The target was a carboxypeptidase regulatory-like domain-containing protein from Pseudomonadota.

Target sequence: MTAGRRSLACGLAVIIGGLSTPALAHEPILKCVLLDPATVRCRGGYAEGETAQGERLEVIDHADRRLMAGKLGKDGTLTFVRPKGPYYVLFDVGPGHQAIVEHDEISLPRASDRARWVRK

Starting minibinder sequence: DRRAVRRFVEYLRRGARPPRTRKMAERYLQRIRRHLEEEIRSGGPGREFVRENLPLIMEIAREELFA

The two are predicted to dock like this:
């Protein structure tokens, strides 16, 4: 089996052990809250601690249609209007490396955590 | 070969955190399948392996998540 410019083939050609140097080693993290009943804010990051500024989030309905997409700001957050129906938020950086938050996990922040989510 | 496919899945998921819920795991698997289908469509060098083994790749990925 042939290695290619996509890491899938590279991993196979290196005798299924992965000596490739993939750019996709970062593991995404995603958390979301309601700022109010109509407004969602999500914060993205990486488990390794690197900034996620400029990375793309997608808001997808349960029919897998993209409702919107946007980029994380300097503070690692993206704010959007809460969809009326079921949805999930996706931070996807490659096969096997996705962070997903389902709409029913998104609630108002606890009072003790509110300051982390509200901009001054 | 099943062993080769298992190694491919291990490579694909290296460093990945497990999904926290069954629903998230199902969506995670769905995204993996979409990525692999795109690899097949785009004609990358590994597309023959993926095309020939996609059902087994998804079976093994599922086994690892729900084991």
């Amino acid at each position: 089996m042939t290695a290619g410019r996509r890491s899938l083939a590279c991993g196979l050609a290196v005798i299924i052990g992965g000596l490739s140097t993939p750019a996709l080693a970062h593991e995404p993290i995603l958390k979301c809250v309601l700022l109010d009943p109509a407004t969602v804010r999500c914060r993205g990051g990486y488990a390794e601690g690197e900034t996620a500024q400029g990375e793309r989030l997608e808001v997808i309905d349960h029919a897998d249609r993209r409702l919107m997409a946007g980029k994380l700001g300097k503070d690692g957050t993206l704010t959007f209007v809460r969809p009326k129906g079921p949805y999930y938020v996706l931070f996807d950086v490659g096969p096997g490396h996705q962070a997903i938050v389902e709409h029913d996990e998104i609630s108002l922040p606890r009072a003790s955590d509110r300051a982390r989510w509200v901009r001054k | 070969d099943r062993r080769a496919v298992r190694r491919f899945v291990e490579y694909l998921r290296r460093g990945a955190r497990p999904p926290r819920t069954r629903k998230m795991a199902e969506r995670y698997l769905q995204r993996i399948r979409r990525h692999l289908e795109e690899e097949i469509r785009s004609g990358g060098p590994g597309r023959e392996f993926v095309r020939e083994n996609l059902p087994l790749i998804m079976e093994i990925a599922r086994e690892e998540l729900f084991a």

All structures and binding effects described here were computed, and none was measured.

## Trial 1: H35→I and E39→D

When H35→I and E39→D were introduced into the binder's second helix, binding was predicted to weaken. The first change replaced a polar ring with a branched hydrocarbon, and the second shortened an acidic side chain. Neither design could be placed reliably on the target, so contacts could not explain the difference. The starting sequence remained the template, the best design so far and the basis for the next trial.

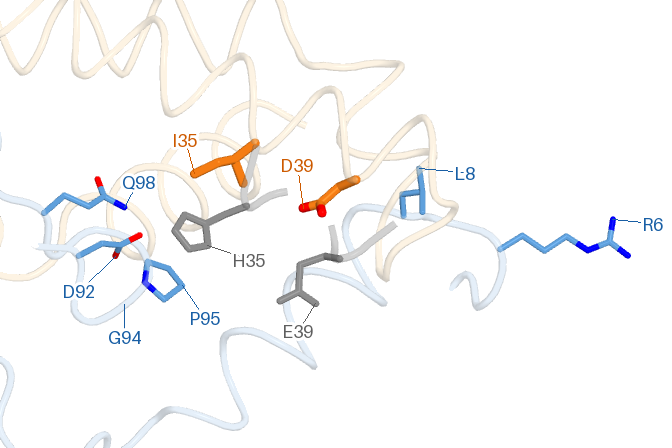
H35→I and E39→D near target D92, G94, P95 and Q98, with old side chains in gray, new ones in orange and target residues in blue. The close-ups each come from a single predicted structure, whose polar contacts are dashed; the text counts only contacts that most of the models share.

## Trial 2: Y11→F and K23→R

Once Y11→F was made in the first helix and K23→R in the second, the binder was predicted to grip the target more tightly than the template did. It now had a well-defined pose. Binder F11, lacking tyrosine's hydroxyl, rested against the hydrophobic target residue I16. Binder R23 lay against target E102 and formed salt bridges with target E102 and D104, a role suited to arginine's broad, positively charged tip. Either change could have driven the gain, and both entered the template.

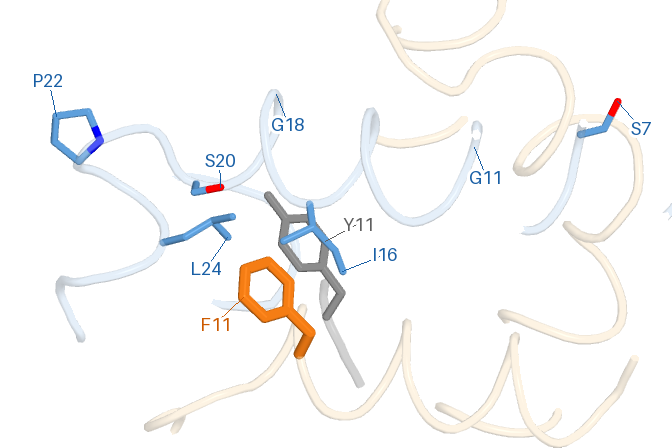
Y11→F with target residues including I16, S20, P22 and L24.

## Trial 3: R17→P and H35→Y

Bearing R17→P in the loop between the first two helices and H35→Y in the second helix, the binder was predicted to bind far less strongly. In the template, binder R17 lay against target E27 and made a backbone hydrogen bond to it. Binder H35 hydrogen-bonded to target D92 and nestled against D92, G94 and P95.

The variant had no dependable pose. Proline restricts the backbone and lacks an amide hydrogen, while tyrosine may have been too long for histidine's site, so either could have been responsible. Neither was kept.

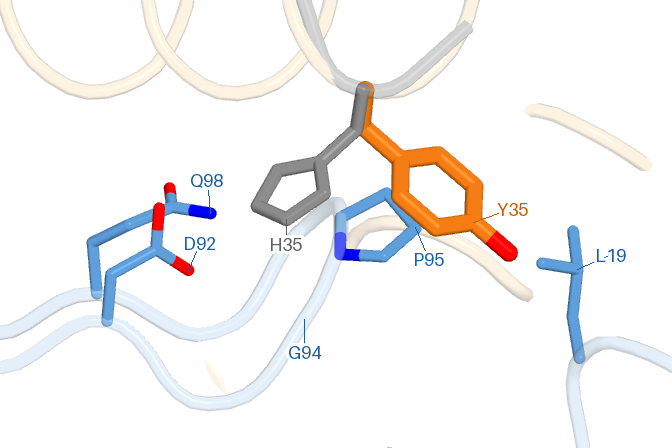
H35→Y overlaid on the template's pose, with target D92, G94, P95 and Q98.

## Trial 4: R14→S and R23→H

Evaluating R14→S in the loop and R23→H in the second helix suggested much poorer binding. Binder R14 had only grazed target L24, A25 and H97, whereas binder R23 had paired with target E102 and D104. Histidine is shorter and usually uncharged, so it probably could not sustain those salt bridges. However, the variant's placement was uncertain, and an effect of the serine could not be excluded. The template stood.

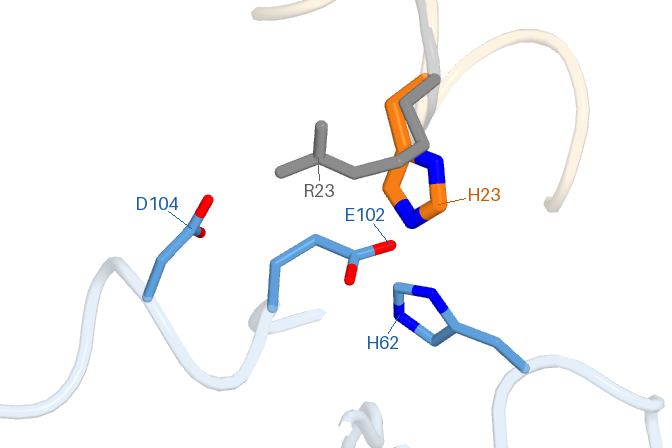
R23→H overlaid on the template's pose, with target H62, E102 and D104.

## Trial 5: R17→Y and R20→V

When R17→Y and R20→V were introduced into the same loop, predicted binding weakened sharply. Both arginines had met acidic partners: binder R17 touched target E27, and binder R20 formed a salt bridge with target E105. Neutral replacements may have removed useful charge attraction, though the variant gave no trustworthy pose in which to check this. Both changes were dropped.

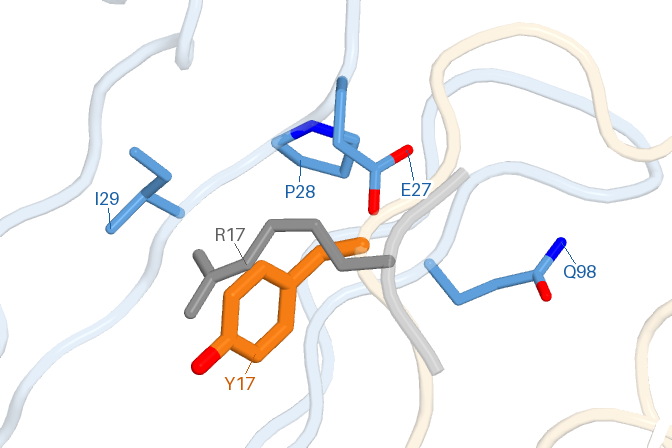
R17→Y overlaid on the template's pose, with target E27, P28, I29 and Q98.

## Trial 6: R14→F and P45→F

Once R14→F and P45→F were made in separate loops, the binder was expected to hold the target far more loosely than the template did. Binder R14 had made only glancing contact, while binder P45 had sat against target V14 and G18. The variant found no clear position on the target. Phenylalanine offered more hydrophobic surface, but perhaps at the cost of arginine's charge or a loop shape set by proline. The template was retained.

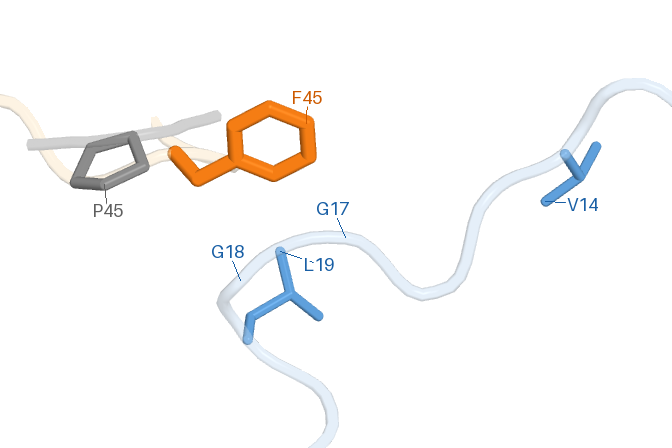
P45→F with target V14, G17, G18 and L19.

## Trial 7: G15→F and R17→N

Bearing the loop changes G15→F and R17→N, the binder was predicted to bind less strongly. Binder G15 had brushed target E27 and H97, close to where binder R17 met target E27. Glycine permits backbone turns that phenylalanine resists, and asparagine lacks arginine's reach and charge. Either change might have disturbed the loop, but the variant could not be positioned with confidence. Neither was carried forward.

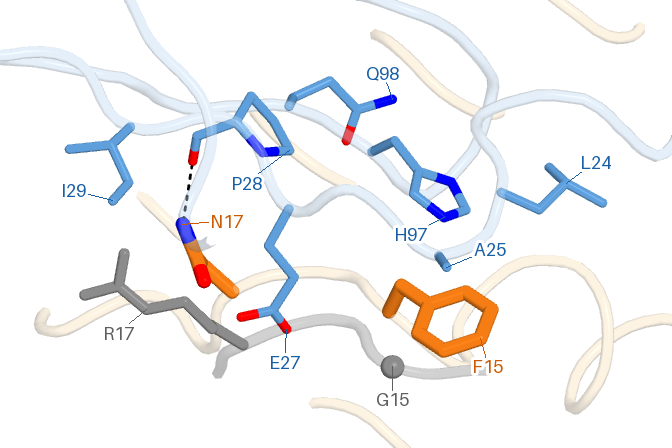
G15→F and R17→N with target residues including L24, E27 and H97.

## Trial 8: R31→E and P45→G

Modelling R31→E in the second helix and P45→G in the loop beyond it suggested poorer binding. Binder R31 had stretched across target L90 and Q98 and formed a salt bridge with target D92. Glutamate reversed the charge, which would be expected to repel that aspartate. Glycine also removed the proline ring that had met target V14 and G18. The effects could not be separated, no reliable pose emerged, and the template stayed unchanged.

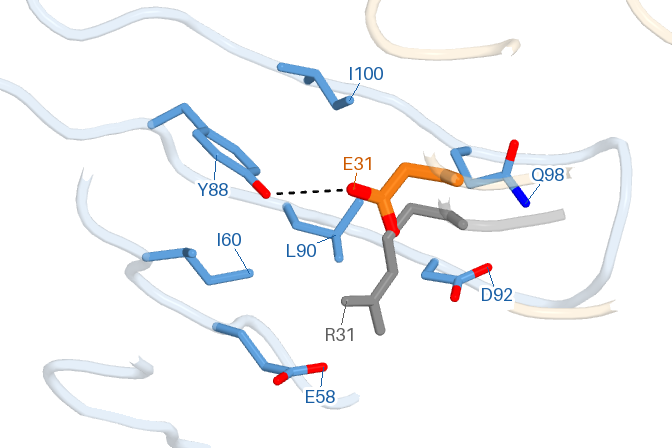
R31→E with target residues including E58, L90, D92 and Q98.

## Trial 9: D1→W

When D1→W was introduced at the binder's amino terminus, binding was predicted to weaken greatly. Binder D1 had only skimmed target L8, yet replacing this small acid with a bulky aromatic residue left no well-defined pose. The contacts did not explain so large an effect. The change was discarded.

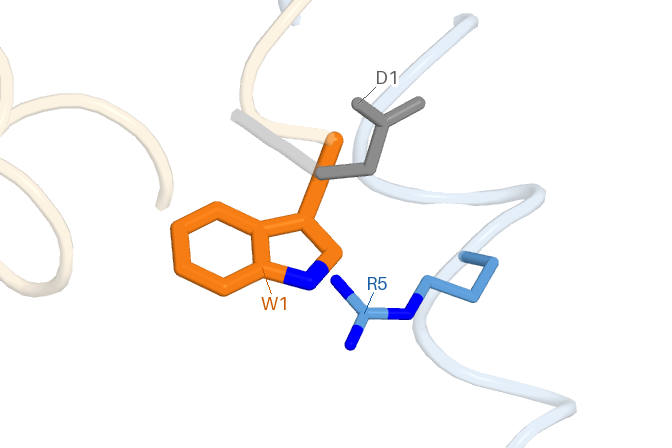
D1→W with target R5.

## Trial 10: F11→M and R20→Y

Once F11→M was made in the first helix and R20→Y in the following loop, the binder's predicted grip was looser than the template's. Flexible methionine replaced the rigid ring that had rested on target I16, and tyrosine could not reproduce arginine's salt bridge with target E105. The variant's pose was unresolved, so both explanations remained tentative. As in trial 5, binder R20 was lost alongside another change, leaving its own contribution uncertain. The template stood.

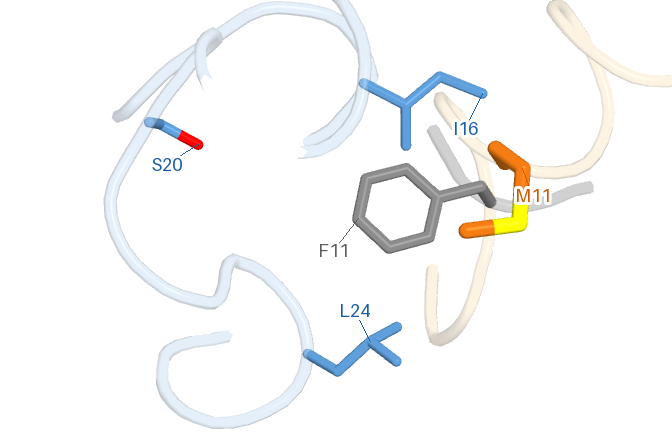
F11→M with target I16, S20 and L24.

## Trial 11: I32→F

Bearing I32→F in the second helix, the binder was predicted to bind far more strongly. Binder I32 had touched target G96, whereas F32 covered both P95 and G96. An aromatic face can lie snugly against a proline ring and the exposed backbone of glycine, which plausibly explained the gain.

Contacts also shifted elsewhere. Binder F8 now met target I16, and binder L12 met target L19. Binder Y28 gave up its contact with target G96, including a hydrogen bond to that residue's backbone, and settled against target I100. Because I32→F was the only change, the improvement could be assigned to it, and it joined the template.

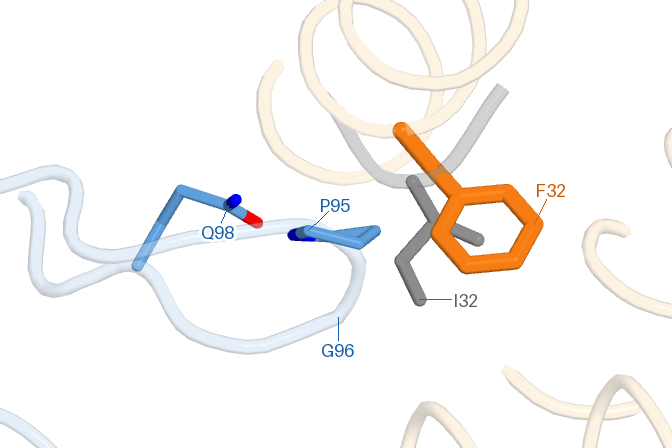
I32→F with target P95, G96 and Q98.

## Trial 12: Y28→G

Modelling Y28→G in the second helix suggested essentially unchanged binding. The tyrosine had lain against target Q98 and I100, which glycine hardly reached. Meanwhile, binder R20 gained a hydrogen bond to the backbone of target I100, binder M24 came against that same residue, and binder R31 pressed against target D92. These contacts may have offset the missing ring, showing how a large interface residue can be dispensable. The template kept Y28.

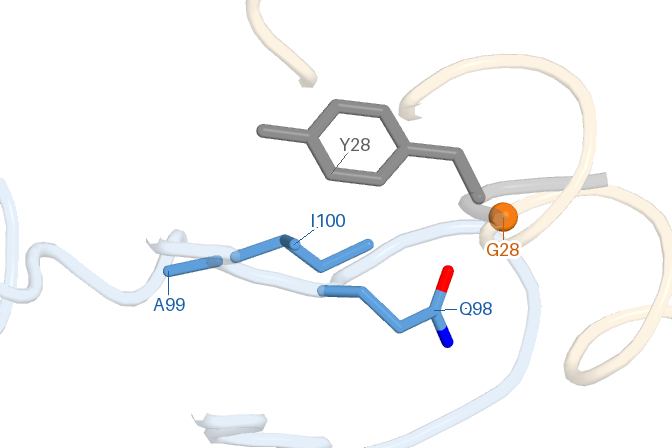
Y28→G with target Q98, A99 and I100.

## Trial 13: R27→H

When R27→H was introduced into the second helix, predicted binding fell steeply. Histidine preserved arginine's packing against target Y88 and I100, but made a hydrogen bond to target E102 in place of a salt bridge.

Elsewhere, binder Y28 returned from target I100 to G96, and binder Q30 met target D64. Binder F8 lost contact with target I16, and binder R31 lost its salt bridge with target E58. The penalty may therefore have reflected this wider rearrangement as well as the local loss of charge. The change was not kept.

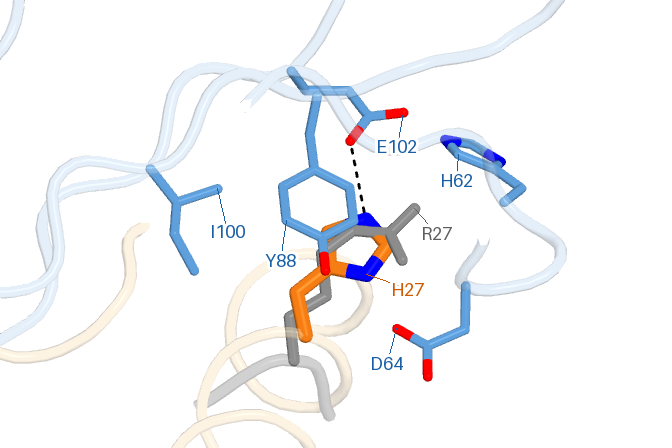
R27→H with target H62, D64, Y88, I100 and E102.

## Trial 14: R13→Q and P45→Y

Once R13→Q was made in the first helix and P45→Y in the loop after the second, the binder was expected to grip far more loosely than the template. Binder R13 had lightly touched target G96 and H97, and binder P45 had rested on target G18. The variant lacked a convincing pose. As with phenylalanine and glycine earlier, replacing the proline might have altered the loop's shape, but another change accompanied it every time. The template was retained.

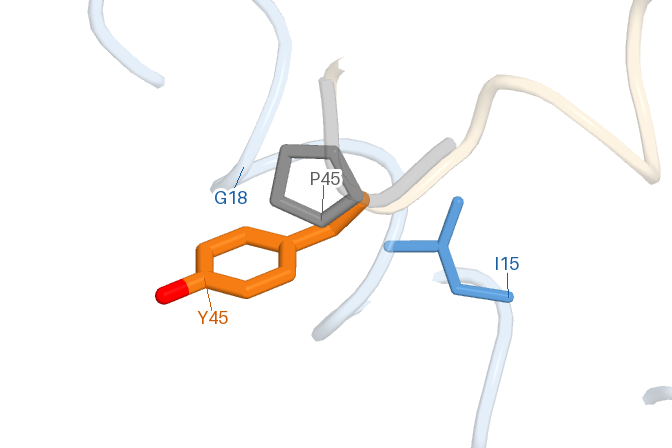
P45→Y overlaid on the template's pose, with target I15 and G18.

## Trial 15: M24→I and R27→V

Bearing M24→I and R27→V in the second helix, the binder was predicted to bind more strongly. Binder M24 had scarcely reached target I100 and E105, whereas I24 sat against target I100. Binder V27 kept the packing against target Y88 and I100 while giving up the salt bridge with E102. Binder R20 gained a hydrogen bond to the backbone of target I100, and binder R31 pressed against target D92, although binder F8 lost contact with target I16 and L19.

Compact, branched side chains appeared to suit this hydrophobic patch. The result also suggested that losing the salt bridge at binder position 27 was not the whole explanation for trial 13. Neither change was tested alone, and both entered the template.

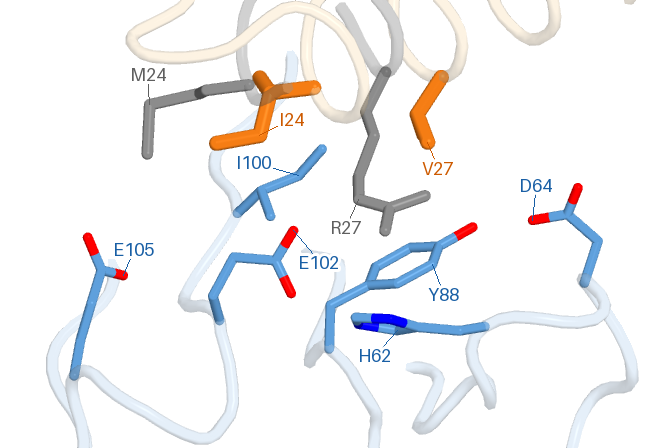
M24→I and R27→V with target residues including Y88, I100, E102 and E105.

## Trial 16: A16→Y and R23→Q

Modelling A16→Y in the loop between the first two helices and R23→Q in the second helix suggested much poorer binding. Binder A16 had just reached target E27, G96 and H97. In this template, binder R23 lay against target H62 and hydrogen-bonded to it, having left its earlier acidic partners. Tyrosine may have crowded the loop, or glutamine may have fallen short of target H62, but there was no reliable pose to distinguish these possibilities. Neither change was kept.

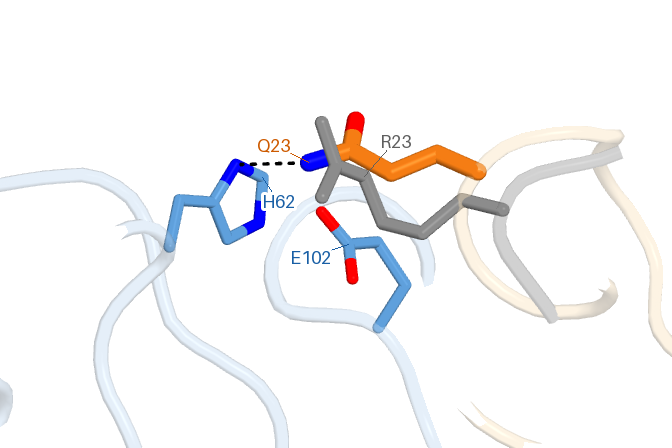
R23→Q with target H62 and E102.

## The resulting design

The best design came from trial 15. It carried Y11→F, K23→R, M24→I, R27→V and I32→F, had a confidently modelled interface, and was predicted to bind far better than the starting sequence.

Final sequence: DRRAVRRFVEFLRRGARPPRTRRIAEVYLQRFRRHLEEEIRSGGPGREFVRENLPLIMEIAREELFA

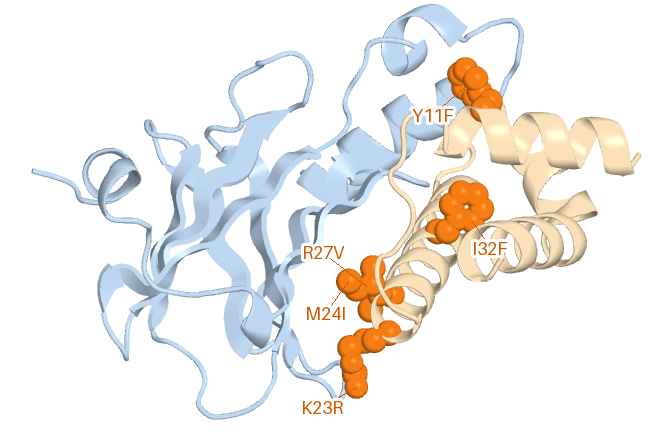
The whole final complex, with the target in pale blue, the binder in pale orange and side chains that differ from the start as orange spheres.

The predictions favored an interface carried mainly by the binder's second helix. The clearest preference was for phenylalanine over isoleucine at position 32, against target P95 and G96. Compact hydrophobic residues at binder positions 24 and 27 were favored as a pair over the patch formed by target Y88 and I100. Binder Y28 lay alongside but could lose its ring with little predicted effect.

Around this core, the favored design kept long, basic side chains: binder R31 paired with target E58 and D92, binder R20 with target E105, and binder R23 reached target H62. Binder H35 supplied a hydrogen bond to target D92, while binder L12 and P45 added nonpolar contact with target P95 and I15, respectively. Support for these choices was less direct, since none was tested alone.

The predictions argued against histidine at binder position 27 and tryptophan at position 1. More tentatively, because the changes came in pairs, they disfavored removing the binder's arginines at 17, 20 or 23, reversing the charge at 31, replacing H35 or P45, and putting bulky aromatic residues into the loop between the first two helices.